Mutating a minibinder against a bacterial Rrf2 family regulator

The target is a bacterial transcriptional regulator of the Rrf2 family.

Target sequence: MRITKQEEYGLRCILQLAQNGTDSKTTVEIAAKEGLSMDYVTKLLILLRRHKIVESVRGVKGGYRLARNPEKITVGQVMRALGWSVLDESLCRHYPGKLDSCIHLQGCGIRPIWMKAAKMMYKLLDSTTLAGLLKEEGVITQELESKEA

Starting binder sequence: GDDDDDDDDADDEDLTSYEKIMRLIREIERFMDEVQENYPNGPDSPDFKEMKEFFYDLVALLFRLIRRARNN

Modelled complex:
């Protein structure tokens, strides 16, 4: 089970928007900073828009901004919008049962220990806001400057 | 053997986001340690090894995101 490049690059793109406050960024600006093609960035932003993480800004060249306050957007929400899940089909495929699909009512292809670990990992990701990632760096810097002043 | 007075306080509002992230990471590590101690052959279980690898991949991602937020 892996975190894919789609999730990582999608999170990187969303961080650029979060750092821009309420201002939008164009697809060209995002792609240039990440070293990605415009088509790939557009794919990521369409997924994020579908899940209401970002919104498009009307205009000739287009652009995107966060659809909600960065304090209301979590890393977990962004990852799920990009298609990530701990409890996806790949876990069910590791179950050696005679059935063609993962259809058991409880614990099908998923052990109770995995279920609890997954829940704790979702708690970690859903407790980590975009604002928290940004504020932590800014708050620390402000605190250090205040003590020296 | 833990004393239970520090983590029972409701001081989450005083913690930075980094400190909250680290607290949850330590909770998951403690859970994994308990699983290893309470299962026969726990450290050698392929499922447990895969779970630990996945967890540390998540941790590495979070730290990369924090570092990127710092460098921008």
């Amino acid at each position: 089970m892996r975190i894919t490049k789609q999730e990582e690059y999608g999170l990187r793109c969303i961080l650029q928007l979060a750092q821009n406050g309420t201002d939008s960024k164009t697809t060209v600006e995002i792609a240039a900073k990440e070293g990605l093609s415009m088509d790939y960035v557009t794919k990521l932003l369409i997924l994020l828009r579908r899940h209401k993480i970002v919104e498009s800004v009307r205009g000739v060249k287009g652009g995107y901004r966060l659809a909600r306050n960065p304090e209301k957007i979590t890393v977990g929400q962004v990852m799920r919008a990009l298609g990530w899940s701990v409890l996806d089909e790949s876990l069910c495929r590791h179950y050696p049962g005679k059935l063609d699909s993962c259809i058991h009512l409880q614990g099908c292809g998923i052990r109770p220990i995995w279920m609890k670990a997954a829940k704790m990992m979702y708690k970690l990701l859903d407790s980590t806001t975009l604002a928290g990632l940004l504020k932590e760096e800014g708050v620390i810097t402000q605190e250090l400057e205040s003590k020296e002043a | 053997g833990d004393d239970d007075d520090d983590d029972d306080d409701a001081d989450d509002e005083d913690l930075t986001s980094y400190e909250k992230i680290m607290r949850l990471i330590r909770e998951i590590e403690r859970f994994m340690d308990e699983v290893q101690e309470n299962y026969p052959n726990g450290p050698d279980s392929p499922d447990f090894k895969e779970m630990k690898e996945f967890f540390y991949d998540l941790v590495a991602l979070l730290f990369r995101l924090i570092r990127r937020a710092r460098n921008n």

All structures and binding changes here are computed predictions, not measurements.

1. Problem: What do L24→R and E50→F do to the starting binder? Solution: The pair is predicted to be beneficial. On the binder's first helix, R24 keeps leucine's packing against target K123 and L124 and adds a hydrogen bond to S127, despite the like charge of K123. On the second helix, E50 only grazes the target, whereas F50 rests against target R2, L91, Y95 and W114, a largely nonpolar patch that plausibly suits a ring. Either mutation may supply the gain. Both are carried forward, and this design becomes the reference, the best so far, on which each new step is made.

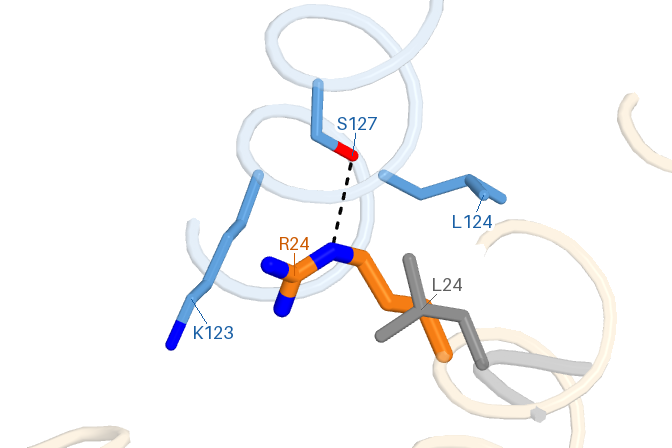
L24→R beside target K123, L124 and S127, with the old side chain gray, the new one orange and the target's residues blue. In every panel, a dashed line is a polar contact in that particular model; some don't hold up in repeat predictions, and the text doesn't count them.

2. Problem: How does the first helix respond to S17→Y and M32→F? Solution: The change is predicted to be neutral. Y17 keeps serine's contact with target G132 and adds K135, while F32, like the methionine, only brushes the target near M121. Neither ring seems to find much to fill, and the reference stands.

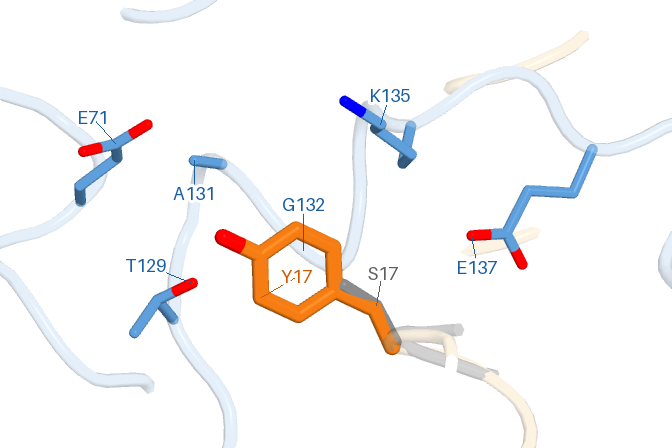
S17→Y near target G132 and K135.

3. Problem: What follows from L58→N and R64→K in the second helix? Solution: This step is computed to be strongly unfavorable and is dropped. Binder L58 sits among target I3, M79, W84, M121 and L125. Asparagine hydrogen-bonds to W84 but loses I3, M79 and L125. Since K64 preserves arginine's salt bridge to target E8, the likelier culprit is the polar amide in a hydrophobic pocket.

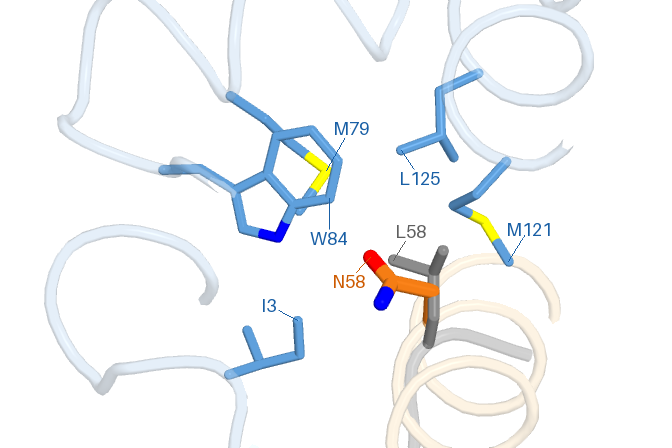
L58→N among target I3, M79, W84, M121 and L125.

4. Problem: What if the binder's rings are exchanged through F50→Y and F54→H? Solution: The predicted effect is neutral, so the reference stays. Y50 keeps target L91 and picks up M1 but loses R2, Y95 and W114. H54 still lies against target W84, V86 and M121, and gives up R2 and W114 while hydrogen-bonding to the backbone of M1. The new contacts may offset the lost packing.

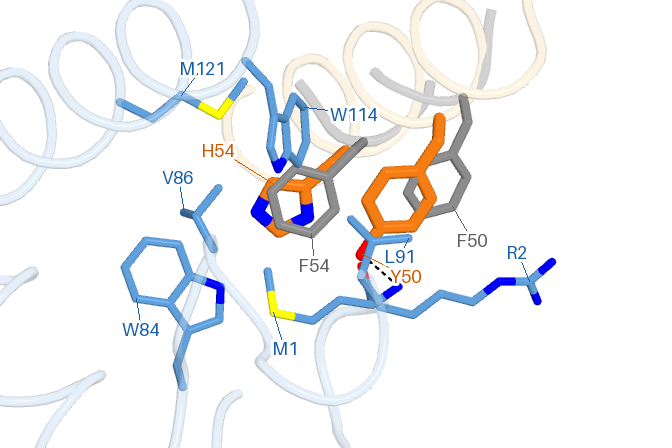
F50→Y and F54→H with target M1, W84, V86, L91 and W114.

5. Problem: Where do E53→D and L61→Y leave the design? Solution: They are computed to make little difference and are not kept. D53 loses a marginal contact with target R2. Y61 retains leucine's contacts with target I3, E8 and L11, exchanges M79 for M1 and hydrogen-bonds to E8. This site apparently has room for a ring with a polar tip.

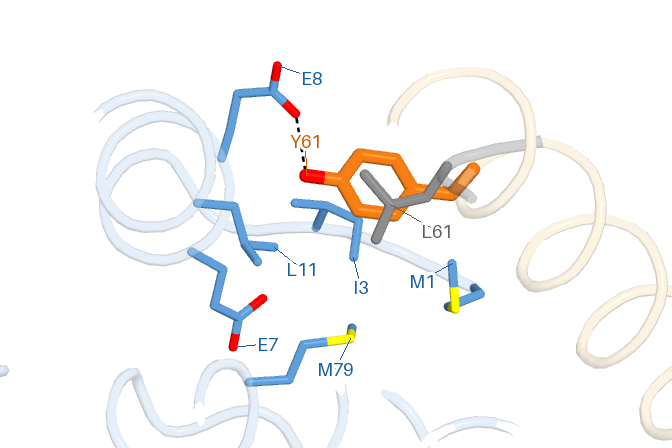
L61→Y beside target M1, I3, E8, L11 and M79.

6. Problem: What comes of combining I25→L with L58→Y? Solution: The combination is predicted to be highly deleterious and is discarded. L25 hardly reaches target L124, against which isoleucine packs. Y58 keeps all of leucine's partners and hydrogen-bonds to target W84, but binder R24 loses target S127 and binder I28 loses target M121. The larger ring may push the first helix away, though the change at 25 could also be responsible.

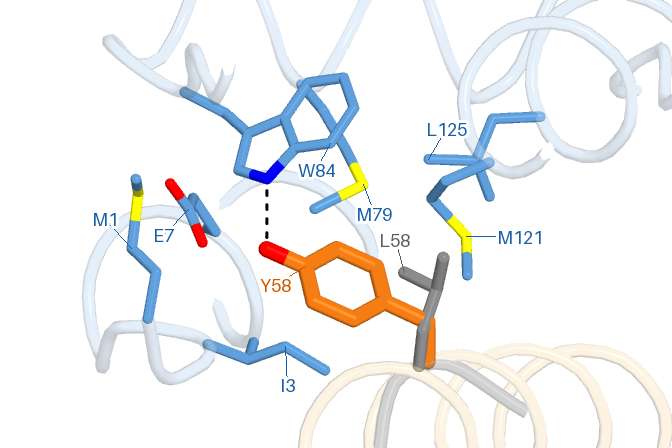
L58→Y among target I3, M79, W84, M121 and L125.

7. Problem: How do D5→T and I25→F fare? Solution: The result is computed to be very unfavorable, and the reference holds. D5, in the binder's acidic opening loop, only skims target K123, and T5 makes no lasting contact. F25 loses target L124 altogether. Isoleucine's branched shape may matter here, although these small contact changes hardly explain so large a drop.

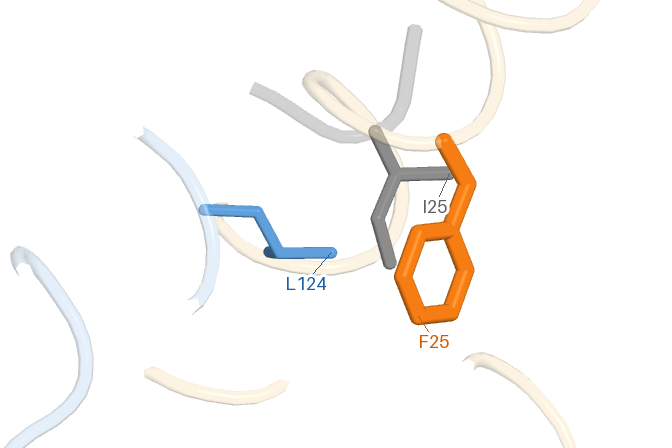
I25→F near target L124.

8. Problem: What is the effect of M32→K with F63→Y? Solution: A large deleterious effect is predicted, so neither is kept. K32 gives up methionine's faint contact with target M121, and Y63 retains target L144 but loses K147. Elsewhere, binder R24, F50 and L62 each lose a partner. Phenylalanine is tolerated at 32 in step 2, so a charge there may disturb the binder's own helix packing, but the contacts leave the cause open.

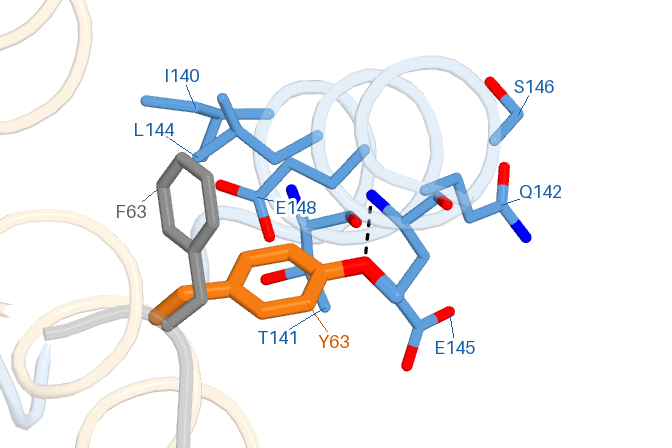
F63→Y near target I140, T141 and L144.

9. Problem: What happens with F54→W and L61→K? Solution: Together they are computed to be strongly unfavorable and are set aside. W54 keeps target V86, W114 and M121 but loses R2 and W84. K61 merely brushes target I3, abandoning leucine's packing on E8, L11 and M79. Binder L58, between them, loses target M79 and M121. Excess bulk at 54, charge at 61, or both could be unsettling the hydrophobic center.

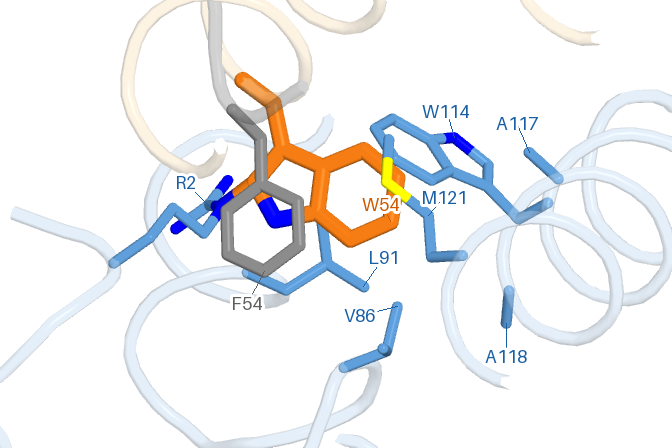
F54→W with target R2, V86, W114 and M121.

10. Problem: And if the mutations are F54→Y and N72→H? Solution: This pair is predicted to be neutral, leaving the reference in place. Y54 keeps target R2, V86 and M121, trades W114 for M1 and hydrogen-bonds to W84. At the binder's end, H72 leans on target Q19 as asparagine does. Along with step 4, this suggests that position 54 accepts a single ring even with a polar group.

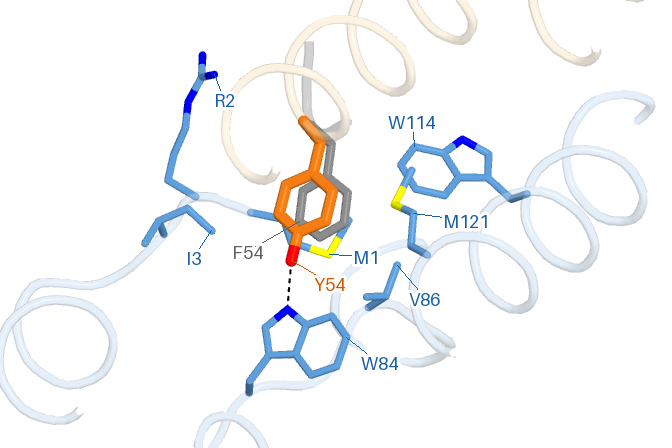
F54→Y with target M1, R2, W84, V86 and M121.

11. Problem: What do L65→A and R68→V do late in the second helix? Solution: They are computed to be highly unfavorable and go no further. A65 still touches target L11 but no longer reaches L15. V68 stays against target R12 and removes the clash of like charges there, but forfeits arginine's salt bridge to E34. Both side chains are probably too short for their sites.

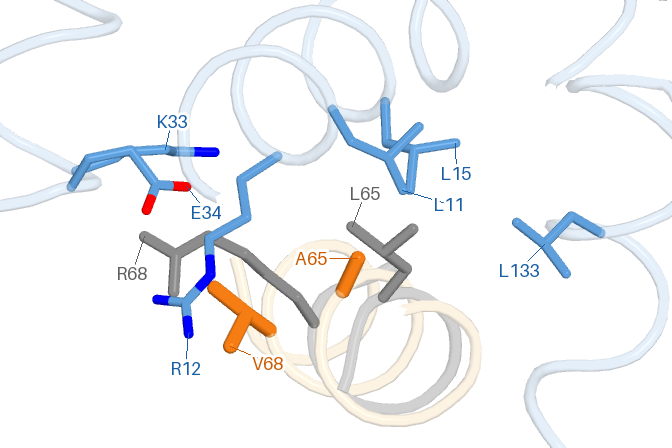
L65→A and R68→V with target L11, R12, L15 and E34.

12. Problem: How does the interface take M51→I and L58→W? Solution: The prediction is strongly deleterious, and the reference is unchanged. I51 keeps target W114 but swaps I113 and A117 for I110. W58 touches the same residues as leucine, yet binder I25 and I28 both lose target L124. As with tyrosine, an oversized ring at 58 may wedge the partners apart.

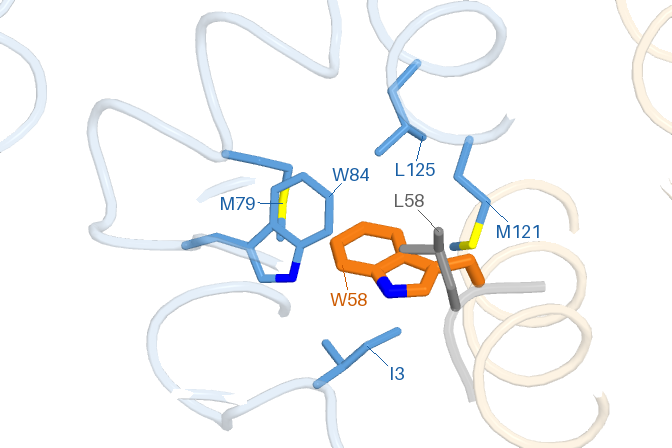
L58→W among target I3, M79, W84, M121 and L125.

13. Problem: What results from D5→G and Y18→E? Solution: The outcome is predicted to be neutral, and neither is adopted. G5 loses the faint contact with target K123. Binder Y18 rests on target I140 and E143, while E18 hydrogen-bonds to the backbone of G138, V139 and I140. The cost of stripping water from a carboxylate, and the like charge of target E137 nearby, may cancel those bonds.

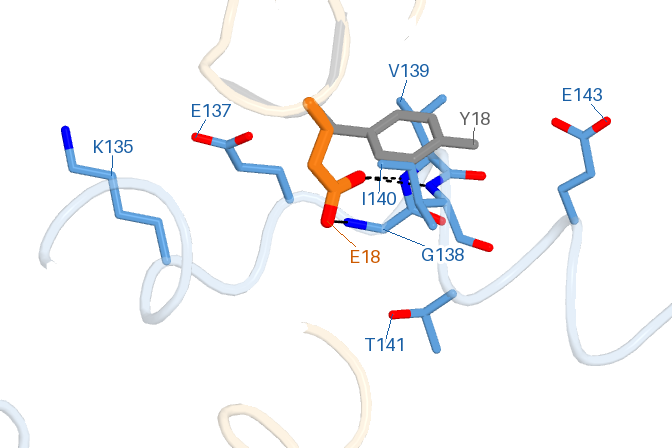
Y18→E beside target E137, G138, V139, I140 and E143.

14. Problem: What about F54→N together with L62→R? Solution: These are computed to be very unfavorable and are dropped. N54 hydrogen-bonds to target R2 but loses W84, V86 and W114. R62 leaves leucine's partners, target L124 and L125, for L133 and a salt bridge with E136, and the whole binder shifts. The new polar bonds apparently cannot replace the hydrophobic packing.

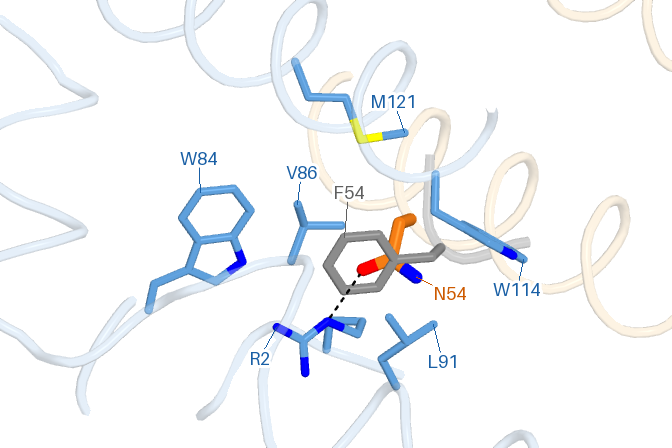
F54→N with target R2, W84, V86, W114 and M121.

15. Problem: What is the consequence of F48→I and R68→Y? Solution: The pair is computed to be favorable. Binder F48 has no lasting target contact, and I48 only grazes target I110. Y68 still packs against target R12, now without charge repulsion, adds packing on L15 and E34, and replaces the salt bridge to E34 with a hydrogen bond. Unlike valine, it sheds the charge while keeping its reach. Tyrosine is thus the likelier contributor, though it is not tested alone. Both mutations enter the new reference.

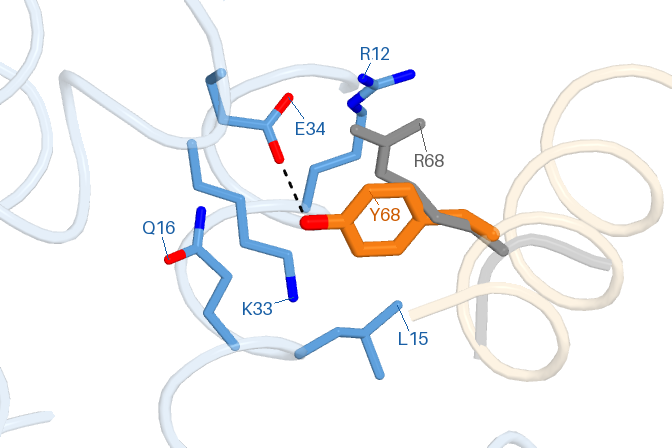
R68→Y with target R12, L15 and E34.

16. Problem: How do I21→N and L58→P compare with this reference? Solution: They are predicted to be deleterious and are not retained. N21 turns isoleucine's packing on target T128 into a hydrogen bond and touches L124. P58 keeps target W84, M121 and L125 but loses I3 and M79. Proline probably underfills the pocket and may also strain the helix.

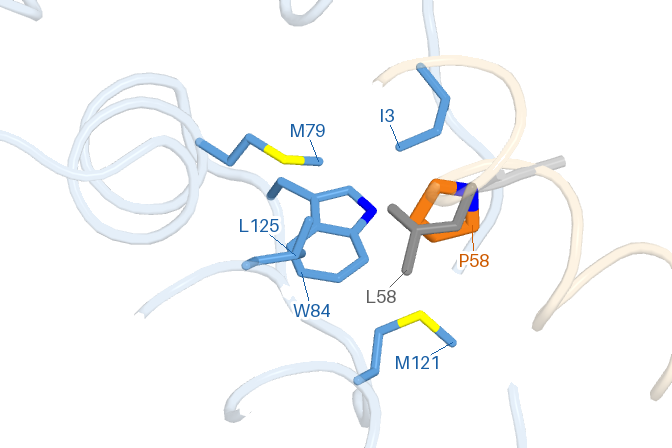
L58→P among target I3, M79, W84, M121 and L125.

17. Problem: What do L62→W and R64→N bring? Solution: A strongly unfavorable change is computed, and the reference stays. W62 contacts target T128 and L133 instead of L124 and L125, suggesting that it does not fit leucine's place. N64 loses both the packing and the salt bridge with target E8. Either loss could account for the result.

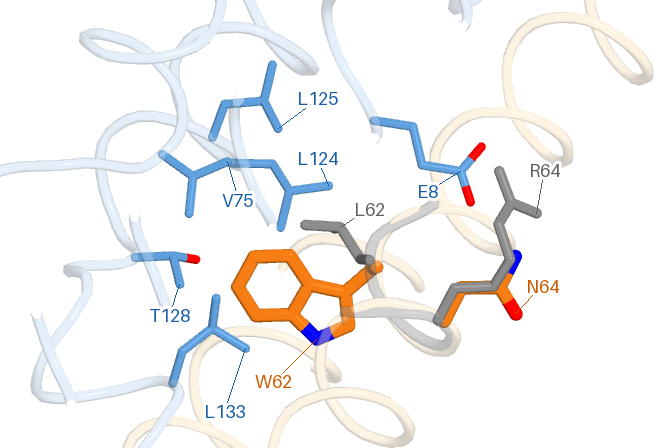
L62→W and R64→N with target E8, L124, L125, T128 and L133.

The best design is the one from step 15, carrying L24→R, F48→I, E50→F and R68→Y. It is predicted to bind far better than the starting binder, and its interface is modelled with confidence.

Final binder sequence: GDDDDDDDDADDEDLTSYEKIMRRIREIERFMDEVQENYPNGPDSPDIKFMKEFFYDLVALLFRLIRYARNN

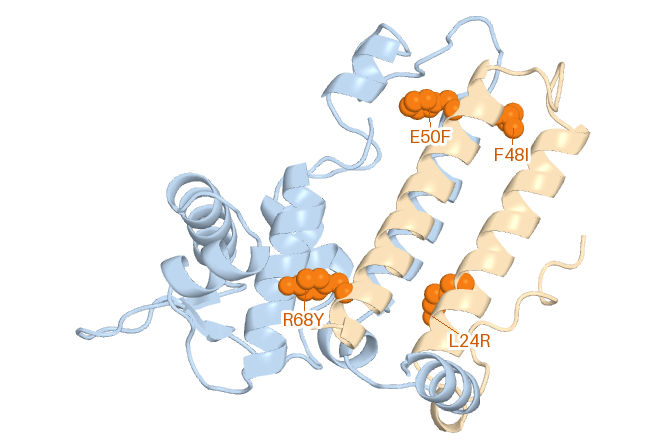
The final complex, with the target pale blue, the binder pale orange and the side chains that differ from the start as orange spheres.

What does this target want from a binder? The predictions favor a closely fitted hydrophobic center, although mutations always come in pairs, so each preference is an inference. Binder L58 fills the pocket of target I3, M79, W84, M121 and L125, and every replacement tried, whether polar, aromatic or proline, belongs to a poorer design. Around it, the predictions favor leucine at 62 and 65, isoleucine at 25, a single ring at 54, and leucine or tyrosine at 61. Binder I28 and F31, never varied, extend the packing along the target helix bearing I113, M120 and L124.

The predicted gains come with changes around this center: a ring at binder position 50 near target L91 and W114, arginine at 24 reaching target S127, and tyrosine at 68 between target R12 and E34. A positive residue at 64 pairs with target E8. The predictions disfavor tryptophan at 54, 58 or 62, charge at 61 or 62, shortened side chains at 65 and 68, and giving up central hydrophobic packing for a new hydrogen bond or salt bridge.